# Side-chain swaps in a minibinder against a Desulfovibrio Rrf2 family protein

The starting design is a helical minibinder of 79 residues for which the calculation finds no reliable placement on the target, an Rrf2 family protein from Desulfovibrio. All structures and effects described here are predictions, with no measurements behind them.

Target sequence: MRFSTRTRYGLRFLLRLAAQPKDSLLQLGQVAREENISSGYLEQIVRALKPLGILRAVRGSGGGYALAKDPSEINMEDVFLHLEGEIAPVRCLTKGRCCQREQQCSTRGFWKELDGHIRGFLQQHTLREIIESEKHSASGGNYVEL

Starting binder: GRLVRRFIRAAKIRTARQRRALYRAFLRSGGSIVAVLRALQRAGVTERDFNAALDTFEDPEEIKEFERELIREARRELQ

This is the structural model for those sequences.
């Protein structure tokens, strides 16, 4: 299973928003430059995240984006579903697809269990937990920044 | 070029009308992917196929190169 560039960079965008000082805004042009991605592609990522209600947008000069919710309220399953669209390990678990021999499928129970573990992992994690992991990585090594 | 052809195939863009919608929308919007998506949807390309085509690019540099190819081809094809 490989997650898309859209999902990977969508998560990085959310981390940048969470790193903003309280009440400050993040400009998309800055993100596009710093992440070395096109502005058009970043716009598509933002579009995918908007239905989650986790972004606050301010228009105009000096405008930008901020998180609309505390990172502890932002669940990773919701984020991944909106960015990736489908996270089921096999197509027969995808809504709207059906195996004509579903009752005869000897491996369906195995795939359903794997799907449950993937979704459960995402459900157990919030954006805050990823932020805390990032802080540990950034301050890792043999010295401490003050 | 190669990246535009890959995108066209993966997005299931099959008609001249769909190709022109891609080129026109990208040029007229100044590179807006959302504008391209909406133009392609009006021409019968699903958002699912569009996103799948974008997802064939494995890193941001490929996406930037795709956009450069697309501008060059759109300018040639539209005038």
């Amino acid at each position: 299973m490989r997650f898309s560039t859209r999902t990977r960079y969508g998560l990085r965008f959310l981390l940048r928003l969470a790193a903003q000082p309280k009440d400050s805004l993040l400009q998309l042009g800055q993100v596009a430059r710093e992440e070395n991605i096109s502005s058009g592609y970043l716009e598509q990522i933002v579009r995918a995240l908007k239905p989650l209600g986790i972004l606050r947008a301010v228009r105009g000069s000096g405008g930008g984006y901020a998180l609309a919710k505390d990172p502890s309220e932002i669940n990773m399953e919701d984020v991944f579903l909106h960015l990736e669209g489908e996270i089921a390990p096999v197509r027969c678990l995808t809504k709207g697809r059906c195996c004509q021999r579903e009752q005869q499928c000897s491996t369906r129970g195995f795939w359903k269990e794997l799907d449950g573990h993937i979704r459960g992992f995402l459900q157990q994690h919030t954006l805050r937990e990823i932020i805390e992991s990032e802080k540990h990585s950034a301050s890792g090594g043999n010295y401490v920044e003050l | 070029g190669r990246l535009v052809r890959r995108f066209i195939r993966a997005a299931k863009i099959r008609t001249a009308r769909q190709r022109r919608a891609l080129y026109r929308a990208f040029l007229r919007s100044g590179g807006s992917i959302v504008a391209v998506l909406r133009a392609l949807q009006r021409a019968g390309v699903t958002e699912r196929d569009f996103n799948a085509a974008l997802d064939t690019f494995e890193d941001p540099e490929e996406i930037k190169e795709f956009e450069r190819e697309l501008i060059r081809e759109a300018r040639r094809e539209l005038q």

Swaps are always in the binder. Each variant is made from, and compared with, the best design so far, called the parent.

## Binder helices 3 to 5 and the adjoining loops

The first variant combines N51Y in helix 4 with P60E and K64R in helix 5, and predicted affinity falls. It adds an aromatic ring, trades a proline for an acid and keeps a positive charge at position 64. Neither design has a dependable pose, so contacts cannot explain the decline.

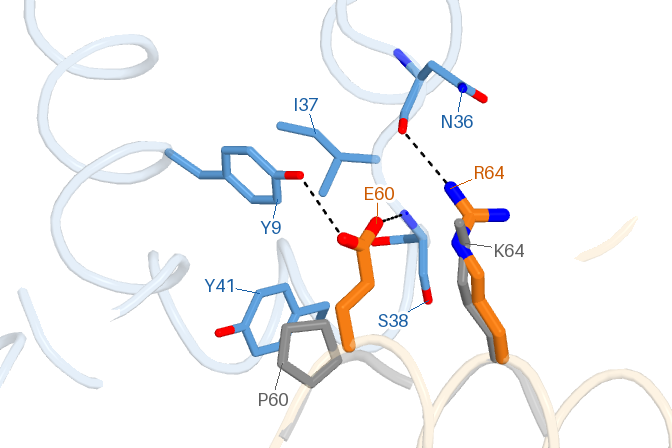
P60E and K64R near target Tyr9, Asn36 and Ile37, with the parent overlaid on the variant's pose (old side chains gray, new ones orange, target residues blue). Here and below, any dashes link polar atoms that lie close in one sampled model; the text goes by what most predictions agree on, which may be fewer bonds.

I33V in helix 3, E47R in helix 4 and the loop swap E58D are together disfavored by the calculation. Two side chains shorten and one charge reverses, but the binder remains unplaced and no single swap can be blamed.

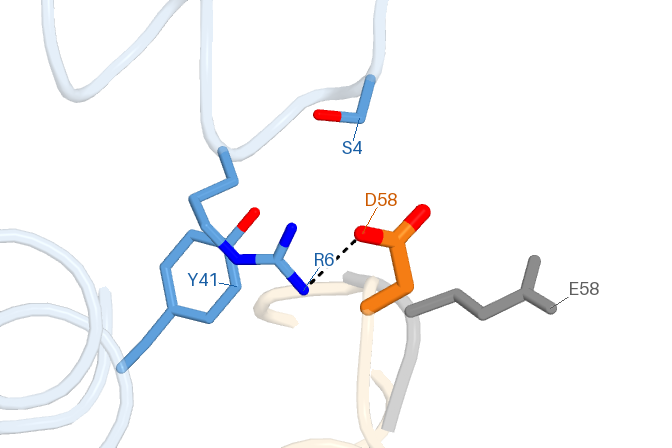
E58D near target Ser4, Arg6 and Tyr41, with the parent overlaid on the variant's pose.

With the loop swaps G31L and F57Y and the helix 4 swap L54M, predicted affinity drops. Bulkier loop residues and a more flexible hydrophobic side chain yield no trustworthy interface.

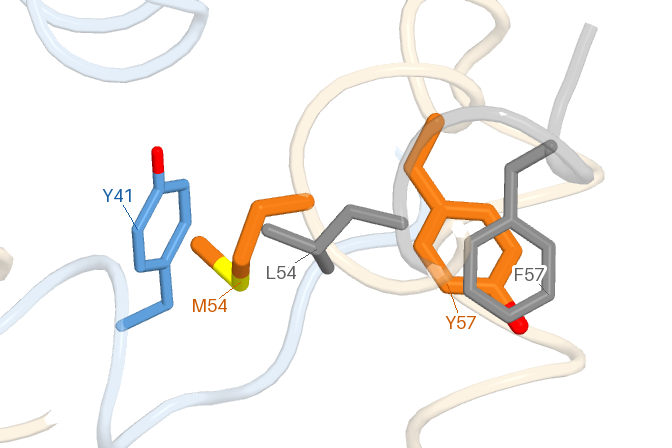
L54M and F57Y near target Tyr41, with the parent overlaid on the variant's pose.

I63L, in helix 5, is disfavored by the calculation. The swap only moves the branch point of a hydrophobic side chain, and without a settled pose its cost is unexplained.

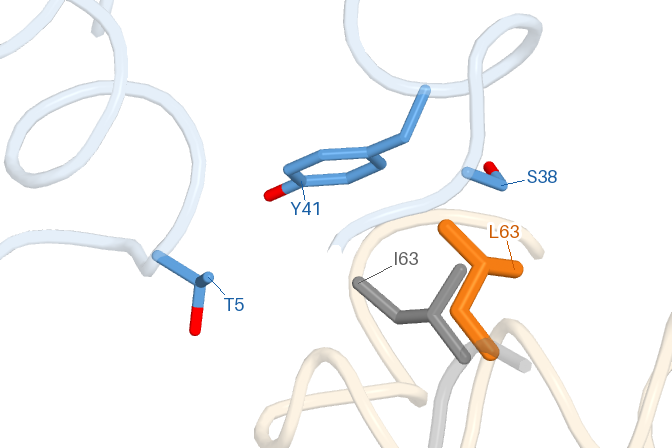
I63L beside target Thr5, Ser38 and Tyr41.

One turn along that helix, E67H lowers predicted affinity. An acid gives way to a mostly neutral ring, and the binder's placement stays uncertain.

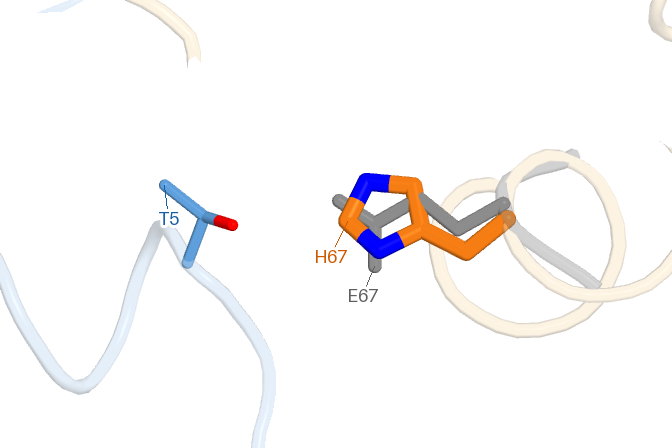
E67H near target Thr5, with the parent overlaid on the variant's pose.

G31S leaves predicted affinity about level. A small polar side chain in this loop does not establish a pose, and the starting design remains the parent.

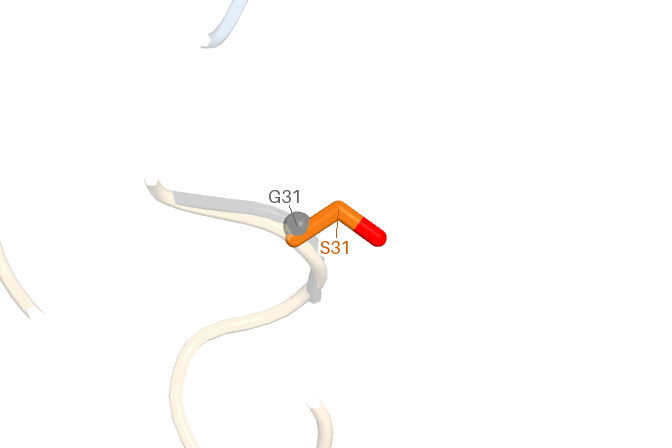
G31S, with no target residue near enough to draw.

## Helix 3, helix 5 and the surface around target Tyr41

When I33Y and V34L in helix 3 join P60V in helix 5, predicted affinity rises sharply. A well-defined pose appears where there was none. Binder Tyr33 lies against target Gly40, Tyr41 and Gln44, Leu34 meets target Arg47, and Val60 rests on target Tyr9 and Ile37. Glycine leaves an opening on a helix surface that plausibly suits a flat ring, while leucine can cover the aliphatic stem of arginine and valine matches its nonpolar neighbors. The individual contributions cannot be separated. This variant becomes the parent.

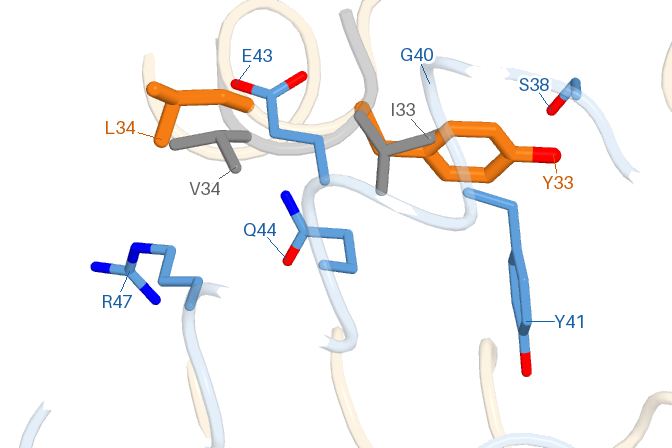
I33Y and V34L beside target Gly40, Tyr41, Gln44 and Arg47.

I71A, in helix 5, is strongly disfavored by the calculation. Binder Ile71 has no persistent contact with the target, yet trimming it leaves the pose undefined. It may support the binder's own fold, though the contacts do not show this.

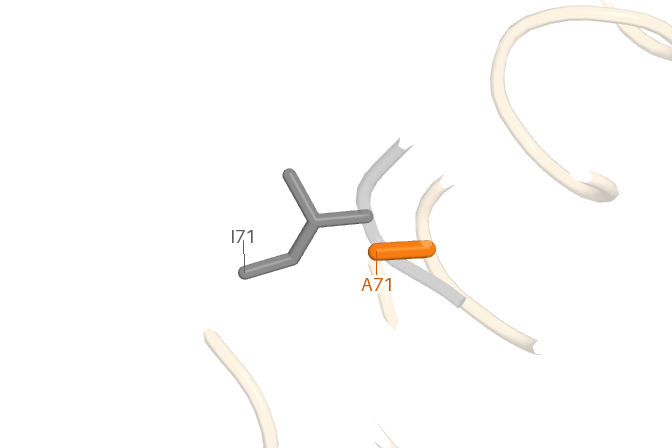
I71A, with no target residue near enough to draw.

Combining G31W, Y33S and L34N makes predicted affinity fall steeply. In the parent, Gly31 grazes target Gly40, while Tyr33 and Leu34 cover the target helix from Gly40 to Arg47. The variant has no reliable placement. Tryptophan may crowd the close approach, or the smaller, polar replacements may give up too much packing.

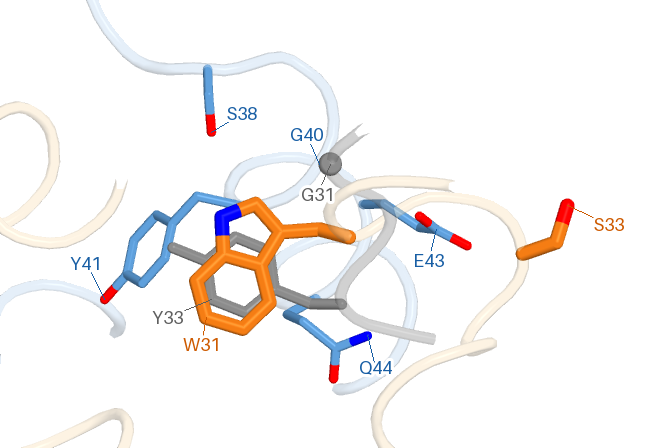
G31W and Y33S near target Gly40, Tyr41 and Gln44, overlaid on the parent's pose.

## Helix 4 between target Arg6 and Gln44

N51Y alone is favored by the calculation and is carried forward. Like the asparagine, binder Tyr51 sits against target Arg6, but it also reaches target Arg47 with a hydrogen bond. Nearby, Leu34 gains contact with target Gln44, and Leu54 loses contact with target Arg6. A broad ring is a good partner for arginine, which may explain the gain. The same swap was part of the first variant, so a disfavored combination can conceal a useful change.

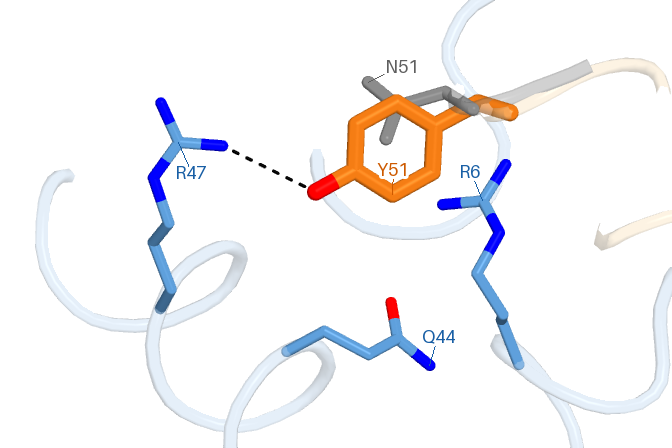
N51Y beside target Arg6, Gln44 and Arg47.

L54T brings a large fall in predicted affinity. Binder Leu54 presses against target Gln44, whereas threonine only brushes target Arg6, Tyr41 and Gln44, and Tyr51 no longer rests on target Arg6. Threonine is probably too short and polar to fill this space, and it is also less suited to a helix.

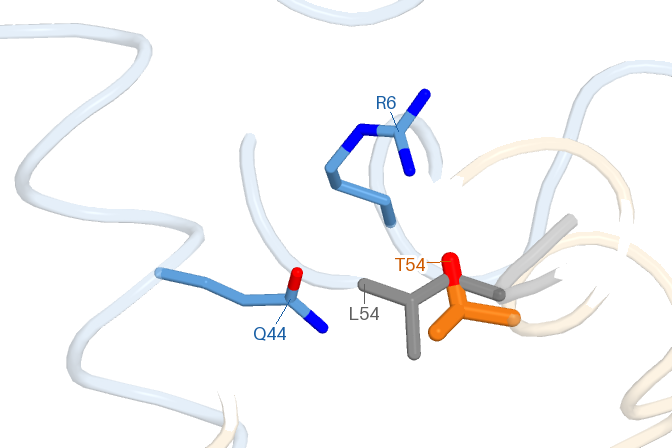
L54T beside target Arg6 and Gln44.

## The target's N-terminal segment and its Asn36 to Arg47 stretch

The set Y33Q, E58R and D59E is heavily disfavored by the calculation. In the parent's loop, Glu58 forms a salt bridge with target Arg2 and a backbone hydrogen bond to target Arg8, while Asp59 only skims target Thr5 and Arg8. The variant loses its defined pose. Charge reversal beside these arginines is one likely cause, and removal of the Tyr33 ring from target Gly40, Tyr41 and Gln44 is another.

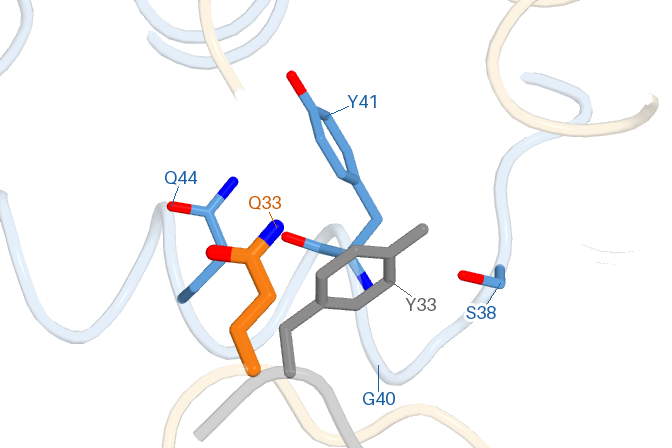
Y33Q near target Gly40, Tyr41 and Gln44, overlaid on the parent's pose.

For E58I, K64S and E67D together, predicted affinity falls far below the parent's, and no dependable pose remains. Isoleucine cannot keep the salt bridge to target Arg2. In the parent's helix 5, Lys64 lies along target Asn36 and hydrogen-bonds to it, and Glu67 hydrogen-bonds to target Ser38. The shorter replacements may fail to reach these partners.

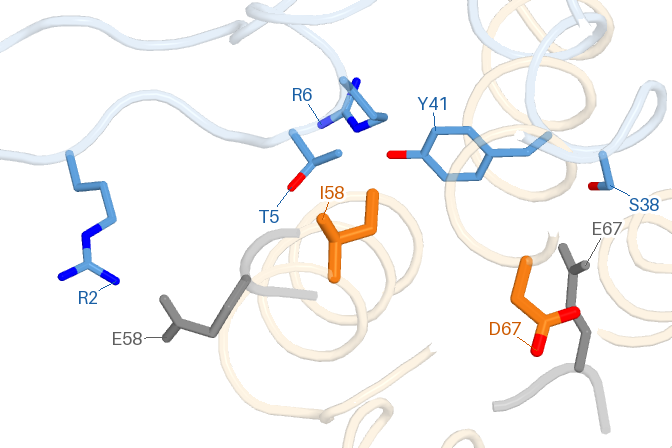
E58I and E67D near target Arg2, Thr5 and Ser38, overlaid on the parent's pose.

L34V leaves predicted affinity essentially unchanged, and the parent keeps leucine. Either side chain contacts target Glu43, Gln44 and Arg47. With valine, binder Ser32 gains a hydrogen bond to target Glu43 and Leu54 regains target Arg6, but binder Arg38 approaches the like charge of target Arg47. These effects may cancel.

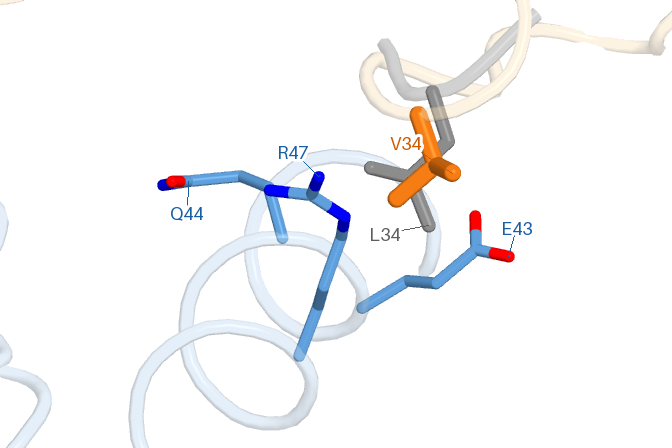
L34V beside target Glu43, Gln44 and Arg47.

A variant carrying L34T, K64M and E67Q shows a steep drop in predicted affinity and cannot be placed reliably. Threonine brings a hydroxyl where leucine lay against target Glu43, Gln44 and Arg47. Methionine lacks lysine's amine for bonding to target Asn36, and glutamine removes the charge facing target Ser38. Any of these could contribute.

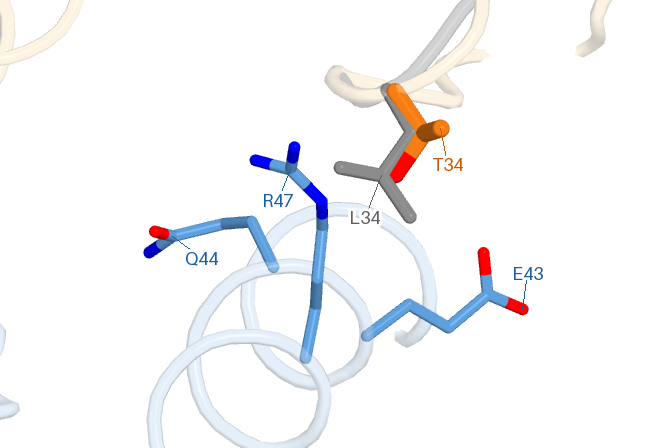
L34T near target Glu43, Gln44 and Arg47, overlaid on the parent's pose.

Y33F, L34V and Y51N together are strongly disfavored by the calculation, although a pose persists. Phe33 keeps target Gly40 and Tyr41, Val34 keeps only target Glu43, and Asn51 rests on target Arg6 and hydrogen-bonds to it instead of to target Arg47. Binder positions 33, 34 and 54 all lose their packing on target Gln44. New hydrogen bonds from Ser32 to target Glu43 and from Glu61 to target Asn36, plus Val60 contact with target Tyr9, do not compensate. Since L34V alone is neutral, losing one or both tyrosines probably matters, though the swaps may interact.

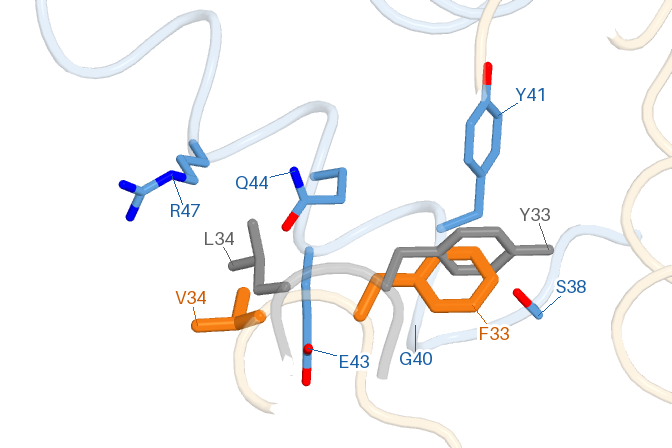
Y33F and L34V beside target Gly40, Tyr41, Glu43 and Gln44.

## The junction of helices 4 and 5

With D55Q, V60S and I63Y, predicted affinity falls greatly and the pose becomes uncertain. The parent's Asp55 touches target Ser4 and forms a salt bridge with target Arg6, although it also lies near the like charge of target Glu84. Val60 contacts target Ile37, and Ile63 fits against target Thr5 and Tyr41. The lost charge pair, reduced hydrophobic contact or crowding by tyrosine could each be responsible.

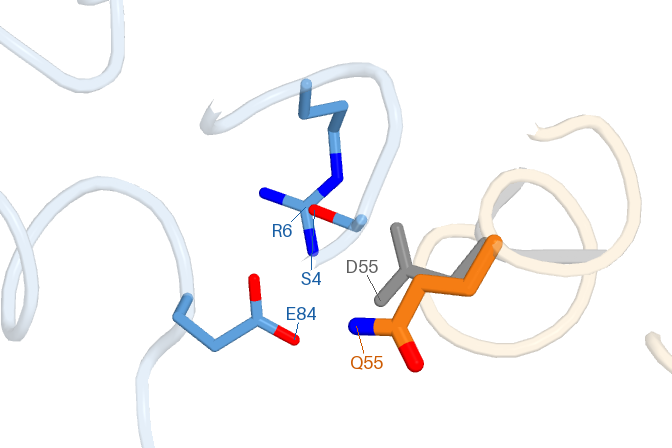
D55Q near target Ser4, Arg6 and Glu84, overlaid on the parent's pose.

T56S, in helix 4, raises predicted affinity and is kept. Neither residue makes lasting contact with the target. Elsewhere, Val60 gains target Tyr9, while Leu34 leaves target Glu43, Leu54 leaves target Gln44, and Tyr51 loses its hydrogen bond to target Arg47. These shifts do not readily explain the gain, but they suggest that this hydrogen bond is dispensable.

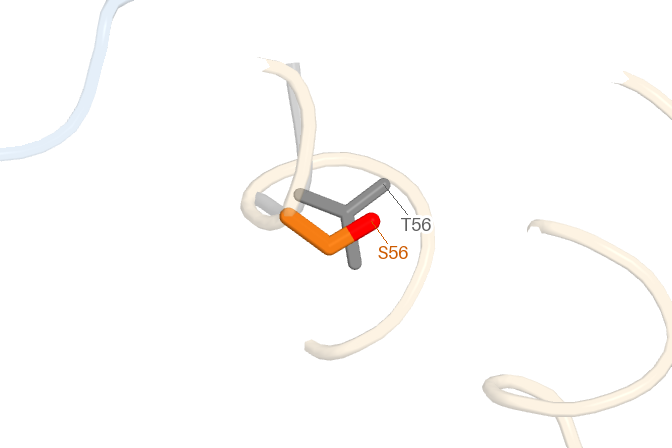
T56S, with no target residue near enough to draw.

## The interface as a whole

The T56S variant, which also carries I33Y, V34L, N51Y and P60V, is the best design overall. It has a confidently modelled interface and far higher predicted affinity than the start.

Final binder: GRLVRRFIRAAKIRTARQRRALYRAFLRSGGSYLAVLRALQRAGVTERDFYAALDSFEDVEEIKEFERELIREARRELQ

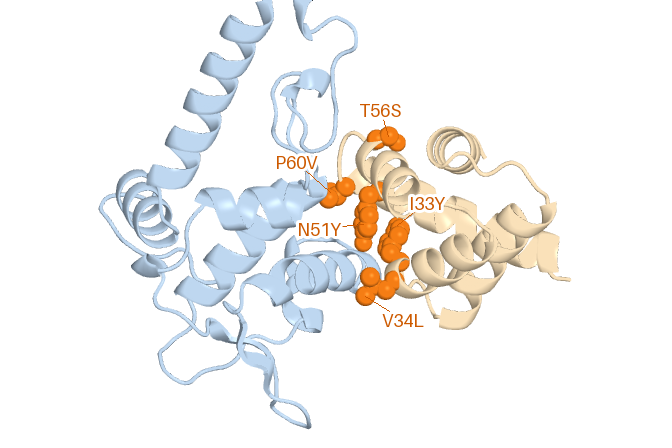
The final complex, with the target pale blue, the binder pale orange and side chains that differ from the start as orange spheres.

The predictions favor aromatic and aliphatic packing across the center of the site. This means tyrosine at binder position 33 over target Gly40, Tyr41 and Gln44, tyrosine at 51 against target Arg6, and leucine or valine at 34 beside target Gln44 and Arg47. Binder Leu54 and Ile63 meet target Tyr41, and Val60 covers target Tyr9 and Ile37.

Around this patch, the favored design pairs binder Glu47 and Asp55 with target Arg47 and Arg6, respectively, and uses the long polar side chains of Lys64 and Glu67 to reach target Asn36 and Ser38. Binder Ser56 and Ile71 are preferred to the alternatives tried despite lacking steady target contacts. Binder Arg48 remains near target Arg97, a possible repulsion that no variant tests.

The calculations argue against threonine at binder position 54 and alanine at 71. On the weaker evidence of combined swaps, they also disfavor small polar residues at 33, 34 or 60, loss of the acids at 55 and 58, and shortening or neutralizing the side chains at 64 and 67.